How can a helical binder grip a surface where greasy side chains lie beside a positive charge and polar loops? It has to cover the former without stranding groups that were well satisfied in water. That was the problem posed by this site on a Cyanovirin-N domain-containing protein from Talaromyces.

The target sequence was: MQFSALLAAAATLLATASAGGFSKSCTSCRLGSSNTLYGCLCTNDAGKEIYNIVDLNKCMVNVNGQLIARANGDFGPSCTADGQNDQYTPCWTCGNGSGTDQSCPTLDDFLSNQNGALVCDV

The starting design, a 92-residue minibinder, was: QQQQQQQQALEQFNLGSQFLKEELSPEMIKKFAKMSIEDLEKKFEQLLQIYLRMVELVKEMKPKDAKKKLKELKKFMIILTKMFKMVLKKKQ

Co-folded model of the target and the binder:
Amino acid sequence: MQFSALLAAAATLLATASAGGFSKSCTSCRLGSSNTLYGCLCTNDAGKEIYNIVDLNKCMVNVNGQLIARANGDFGPSCTADGQNDQYTPCWTCGNGSGTDQSCPTLDDFLSNQNGALVCDV
Amino acid sequence: QQQQQQQQALEQFNLGSQFLKEELSPEMIKKFAKMSIEDLEKKFEQLLQIYLRMVELVKEMKPKDAKKKLKELKKFMIILTKMFKMVLKKKQ
């Protein structure tokens, strides 16, 4: 019983700590003019703010005009930056085969801050 | 482990360099004159933070890489200095 409870608690904490959540410790987030580089000031484990940039092509794919989290999806060539809902939810206009759709992915679902580095959790 | 840290520093530097090249392209510089002073100041502060981070990253690189990347940093500093002077002029 004691070992089982400890293992279950450890597994639960690891699962919750690995899912997204960069918005809790990153600020001043902005897309670059190429539409795929995304930079933020992120607090590392030592409490220092580190400016970090992630290439979102490593994090998302365009599936018929909708941006979905996927490793190395290379969405940039088929999308153009199109404003934002907030600094953590940028928007793109993406091709869908016959036209375009707007997609505003919640980056917080799959981007995490790992000791000041932005990491795709895909 | 030291080689992996040096490679990570180079990779982050190159992302920063790409970001600065895009934001400081001749096309983007033409737009600076039409920007509000508030927007231009915020953009300058962001680009300066990226530049300063890149300076820190050079210290973690192999010497041969650092020497080459210092040349890139000198180019960016020249452009950023011109941008700062534009900010000061708009405040007059």
């Amino acid at each position: 019983m004691q070992f089982s409870a400890l293992l279950a608690a450890a597994a639960t904490l690891l699962a919750t700590a690995s899912a997204g959540g960069f918005s809790k410790s990153c600020t001043s987030c902005r897309l670059g003019s190429s539409n795929t580089l995304y930079g933020c000031l992120c607090t590392n484990d030592a409490g220092k703010e580190i400016y970090n940039i992630v290439d979102l092509n490593k994090c998302m794919v365009n599936v018929n005009g909708q941006l979905i989290a996927r490793a190395n999806g290379d969405f940039g060539p088929s999308c153009t930056a199109d404003g934002q809902n907030d600094q953590y939810t940028p928007c793109w206009t993406c091709g869908n085969g016959s036209g375009t759709d707007q997609s505003c992915p919640t980056l917080d679902d799959f981007l995490s801050n790992q000791n000041g580095a932005l990491v795709c959790d895909v | 482990q030291q080689q992996q840290q040096q490679q990570q520093a180079l990779e982050q530097f190159n992302l920063g360099s790409q970001f600065l090249k895009e934001e400081l392209s001749p096309e983007m510089i033409k737009k600076f004159a039409k920007m509000s002073i508030e927007d231009l100041e915020k953009k300058f502060e962001q680009l300066l933070q990226i530049y300063l981070r890149m300076v820190e990253l050079v210290k973690e690189m192999k010497p041969k890489d650092a020497k080459k990347k210092l040349k890139e940093l000198k180019k960016f500093m020249i452009i950023l200095t011109k941008m700062f002077k534009m900010v000061l002029k708009k405040k007059q």

None of these binders was made or assayed; structures and binding effects alike were predicted.

Target strands supplied Leu37, Leu41, Ile50, Tyr51, Asn52 and Ile53, and loops supplied Arg30, Leu31, Gly32, Ser33 and Ser34. The binder faced them with helices 1 and 3.

The first candidate carried p.Glu22Asp in helix 1, where the glutamate had hydrogen-bonded to target Ser33 and Ser34. What followed for predicted binding was enhancement, and this became the current lead. Aspartate kept those contacts except the bond to the Ser34 backbone. The shorter acid may have fitted the loop with less flexibility to surrender.

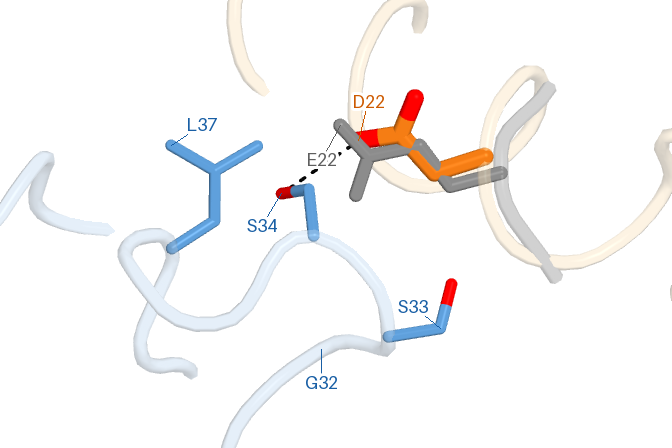
The p.Glu22Asp site, with the old side chain gray, the new one orange, and target Gly32, Ser33, Ser34 and Leu37 blue. These views use one predicted model apiece and draw its polar contacts as dashes; a bond that most other predictions lack is treated as absent in the text.

In helix 3, p.Lys43Asp replaced a lysine lying near target Arg30. Once it was in the sequence, computed affinity was higher, and the mutation was kept alongside Asp22. Asp43 formed a salt bridge with Arg30, which binder Phe19 now also touched. Turning like charges into opposite ones probably outweighed the contacts lost at binder Gln46, Gln49 and Ile50.

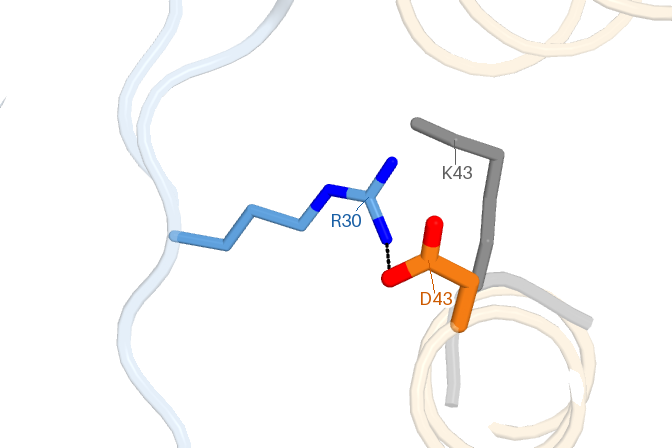
The p.Lys43Asp site beside target Arg30.

Next, p.Gln12Asn shortened a helix 1 glutamine that hydrogen-bonded to target Asn52 and the backbone of Ile53. This candidate was expected to bind more weakly than the current lead, and was dropped. Asn12 held no lasting contact, and binder Phe19 left target Leu31. The same amide, one methylene shorter, apparently could not reach.

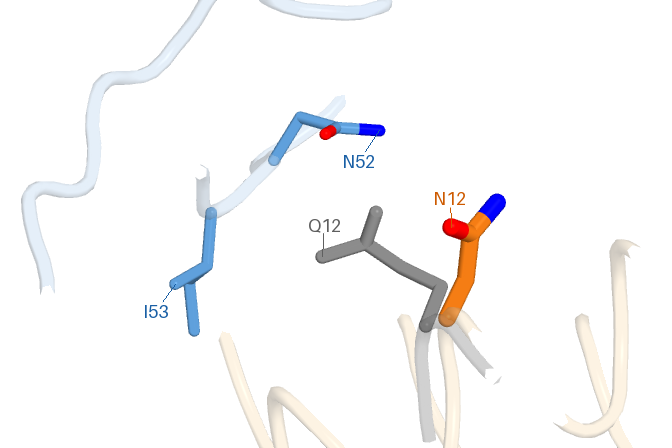
The p.Gln12Asn site with target Asn52 and Ile53.

The mutation p.Gln46Ser altered a helix 3 residue hydrogen-bonded to target Arg30. It left predicted affinity about unchanged and was not adopted. Serine also bonded to Arg30, suggesting that a small polar group could do this job.

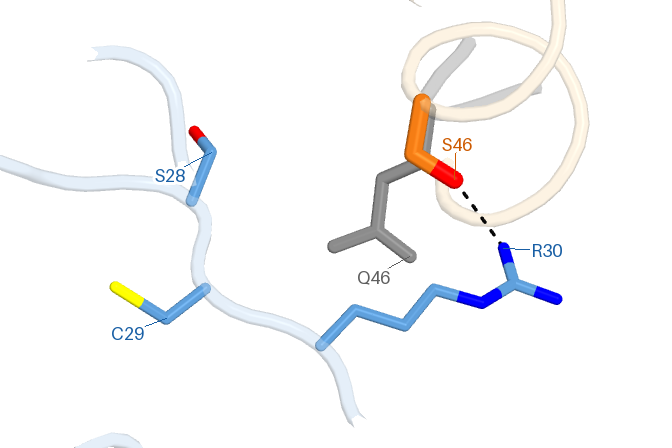
The p.Gln46Ser site with target Ser28, Cys29 and Arg30.

With p.Glu23Val, helix 1 exchanged a glutamate that, in the current lead, formed a salt bridge with target Arg30, lay against Gly32 and Ser33, and hydrogen-bonded to the Ser33 side chain and backbone. Modelled binding seemed far weaker, so glutamate stayed. The binder could not be placed reliably, leaving the new contacts unknown, but valine had no group to replace the carboxylate.

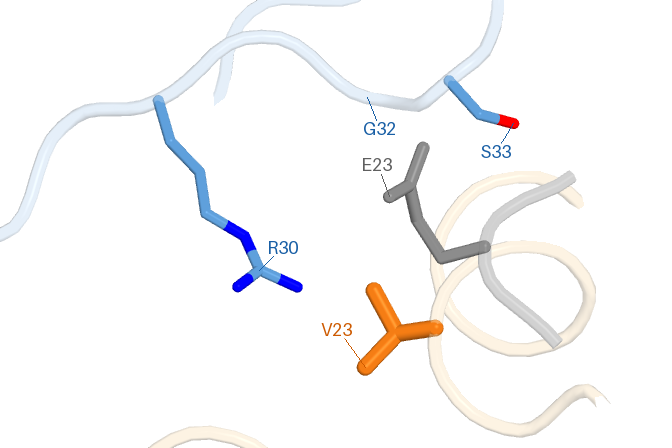
The p.Glu23Val site with target Arg30, Gly32 and Ser33.

The mutation p.Glu23Ala cut the same loop-binding glutamate to a methyl group. The complex was predicted to hold far less tightly than the current lead's, and the candidate was discarded. Ala23 only grazed target Arg30 and Ser33. Since alanine suits helices, the missing polar contacts were a likelier cause than a disturbed fold.

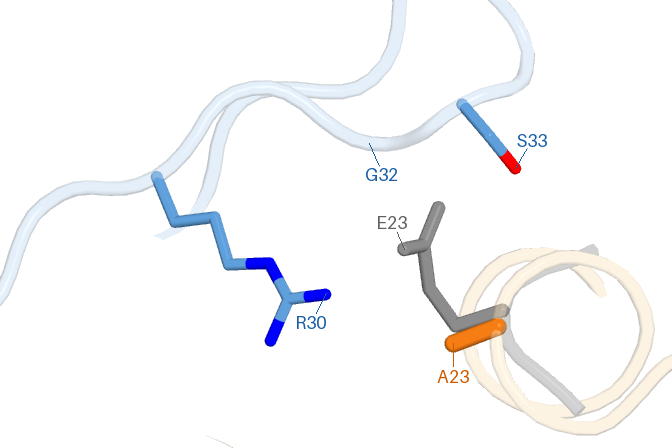
The p.Glu23Ala site with target Arg30, Gly32 and Ser33.

The binder was then changed by p.Glu23Pro, again replacing the partner of target Arg30 and Ser33. Severe impairment of predicted binding followed, and the lead stood. The binder sat differently, with Pro23 making no persistent contact. Proline may have strained the helix, but loss of the carboxylate was common to all three replacements.

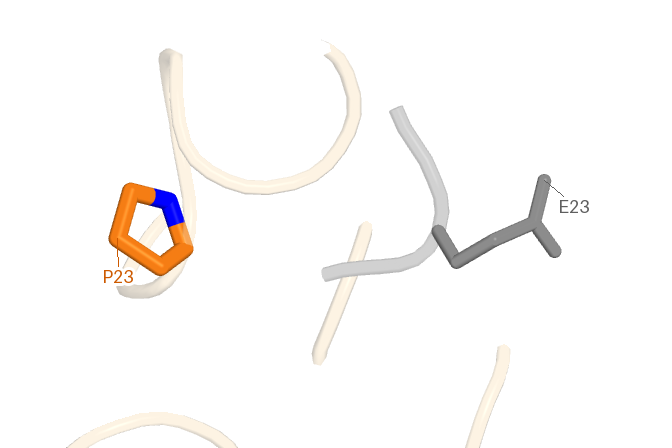
The p.Glu23Pro site, with the earlier binder superimposed on the candidate's pose.

In p.Gln18Ala, a helix 1 glutamine resting against target Leu37 was trimmed. With this mutation in place, computed affinity was lower, so it was not kept. Alanine scarcely reached Leu37, and binder Gln12 lost its bond to target Asn52, although binder Ile50 met target Ile53. Glutamine's methylenes had probably provided useful nonpolar cover.

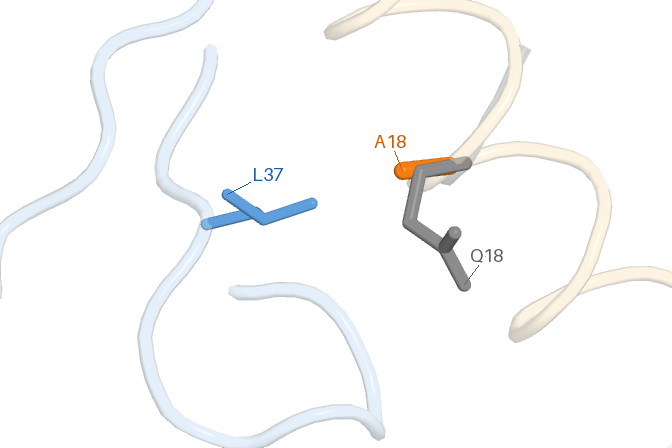
The p.Gln18Ala site beside target Leu37.

The mutation p.Phe19Asp replaced a helix 1 ring nestled among target Arg30, Leu31, Gly32, Leu37 and Ile53. The candidate was expected to bind far more weakly than the current lead and was rejected. The binder shifted position, and Asp19 found no stable partner. Even with arginine nearby, a small acid seemed unable to stand in for a broad hydrophobic face.

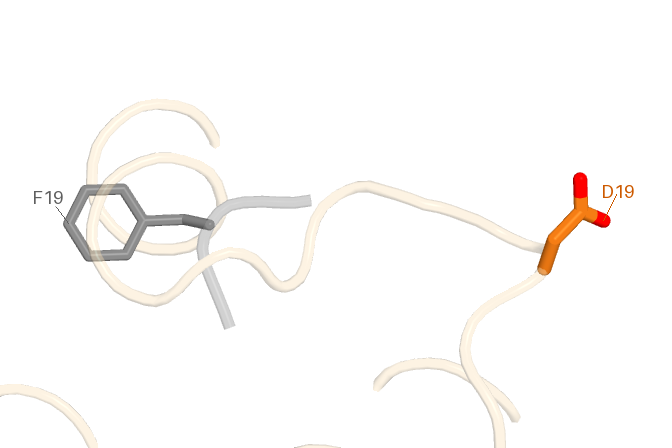
The p.Phe19Asp site, with the earlier binder overlaid on the candidate's pose.

In helix 3, p.Ile50Trp enlarged a residue that leaned on target Tyr51. It lowered predicted affinity, and isoleucine was retained. Tryptophan spread over target Gly39, Tyr51, Asn52 and Ile53, while binder Phe19 lost touch with target Leu31. Its bulk may have unsettled neighbouring packing, so that wider contact did not mean a better fit.

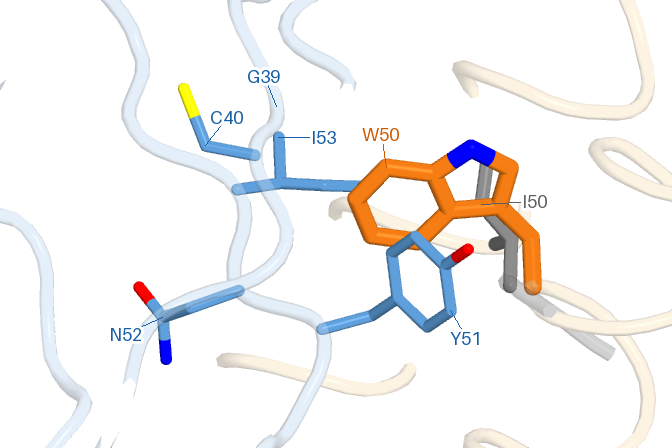
The p.Ile50Trp site with target Gly39, Cys40, Tyr51, Asn52 and Ile53.

The mutation p.Leu15Ile swapped a helix 1 leucine, which lay against target Ile53, for its isomer. Modelled binding seemed far weaker than for the current lead, which stayed. Ile15 still met Ile53, as binder Ile50 now did, but binder Gln12 lost its bond to that residue's backbone, and Phe19 parted from target Arg30 and Leu31. Branching closer to the backbone may have nudged the helix out of place.

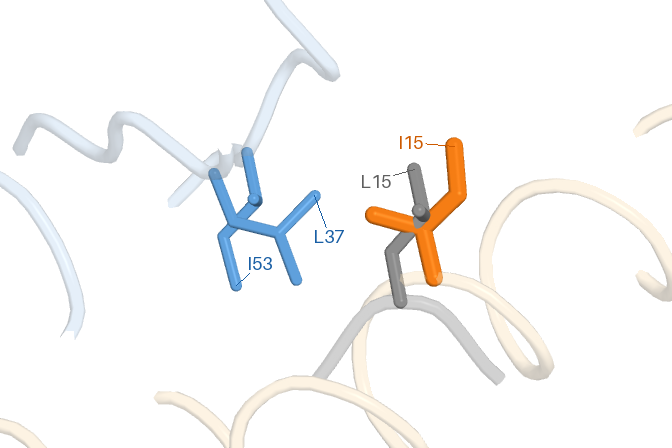
The p.Leu15Ile site with target Leu37 and Ile53.

With p.Gln49Ile, helix 3 exchanged a glutamine that only brushed target Leu41 and Tyr51. The complex was predicted to hold more tightly, and this candidate became the current lead. Ile49 settled against Tyr51, plausibly giving the aromatic ring better nonpolar cover than the amide had.

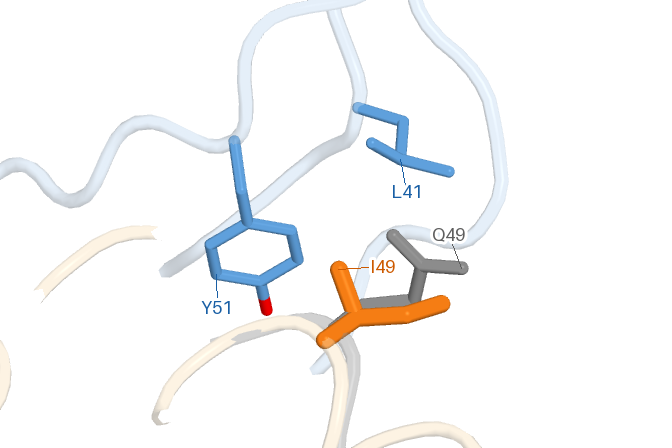
The p.Gln49Ile site with target Leu41 and Tyr51.

This new lead was changed by p.Gln12Asn, at the glutamine that still bridged target Asn52 and the Ile53 backbone. Predicted binding was impaired, and the mutation was again dropped. Asn12 had no lasting contact here either, supporting the inference that reach mattered.

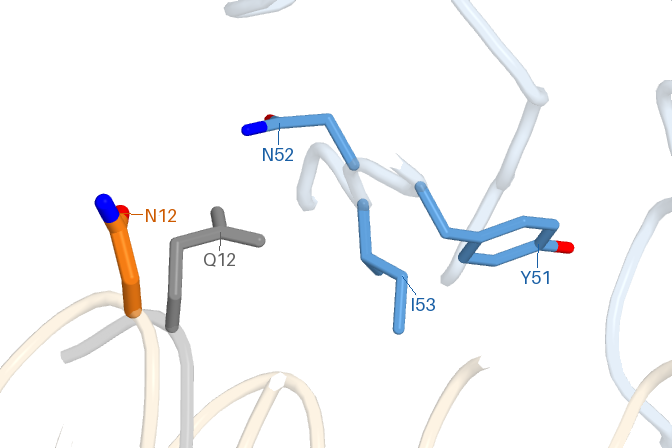
The p.Gln12Asn site with target Tyr51, Asn52 and Ile53.

Next, p.Phe19Gly removed the ring that covered target Arg30, Gly32, Leu37 and Ile53. Once glycine was in the sequence, computed affinity was far lower, so phenylalanine remained. The binder adopted another pose, with Gly19 holding on to nothing consistently. As with aspartate, the likely cause was the loss of a hydrophobic anchor.

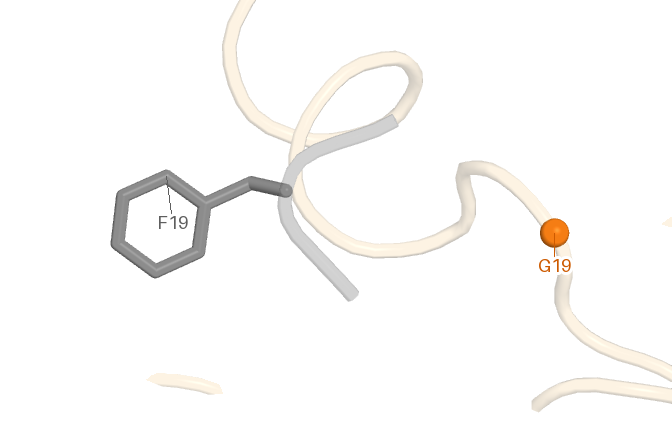
The p.Phe19Gly site, with the earlier binder superimposed on the candidate's pose.

The mutation p.Arg53Ser shortened a helix 3 arginine that lay along target Ile50 and Tyr51 and hydrogen-bonded to the Tyr51 backbone. The candidate was expected to bind about as tightly as the current lead and was not adopted. Serine just skimmed Tyr51, and binder Gln12 touched target Asn52 instead of bonding to it. The arginine's contacts apparently added little net benefit.

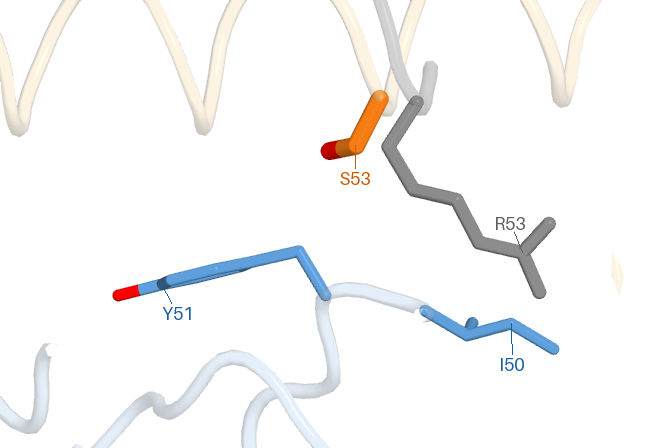
The p.Arg53Ser site with target Ile50 and Tyr51.

In p.Leu47Phe, a ring replaced a helix 3 leucine at the fringe of target Arg30. It kept predicted affinity about level, and the lead stood. Both Phe47 and binder Gln46 now pressed against Arg30; the contacts did not explain why this brought no gain.

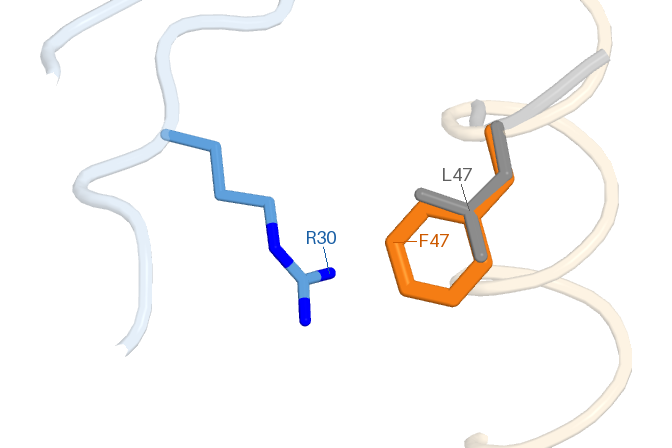
The p.Leu47Phe site beside target Arg30.

The best design overall was p.Glu22Asp + p.Lys43Asp + p.Gln49Ile. It was predicted to bind far better than the start, through a confidently modelled interface.

Its sequence was: QQQQQQQQALEQFNLGSQFLKDELSPEMIKKFAKMSIEDLEKDFEQLLIIYLRMVELVKEMKPKDAKKKLKELKKFMIILTKMFKMVLKKKQ

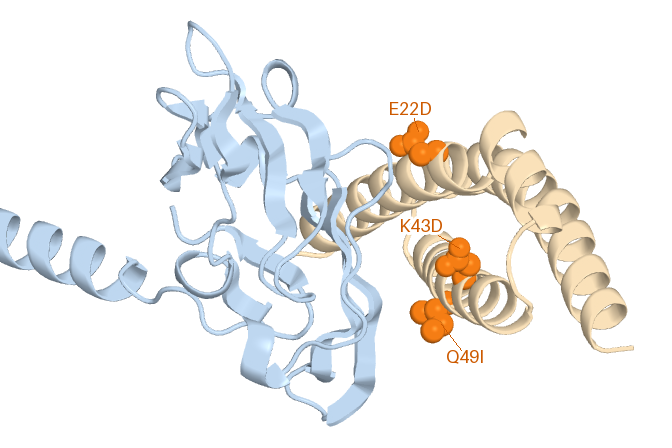
The whole final complex, with the target pale blue, the binder pale orange, and the side chains from p.Glu22Asp + p.Lys43Asp + p.Gln49Ile as orange spheres.

For this target, the predictions favored a hydrophobic centre with polar edges. At the centre, binder Phe19 spanned target Leu37 and Ile53, supported by leucine at 15 and a side chain as long as glutamine at 18, while isoleucines at 49 and 50 covered target Tyr51. At the edges, they favored acids at binder 23 and 43 facing target Arg30, a short acid at 22 by target Ser34, and glutamine at 12 to reach target Asn52 and the Ile53 backbone. Binder positions 46, 47 and 53 each tolerated the one replacement tried. The choices to avoid, by the same predictions, were removing the ring at 19 or the carboxylate at 23, using beta-branched isoleucine at 15, shortening 12 or 18, placing tryptophan at 50, and leaving a positive charge at 43.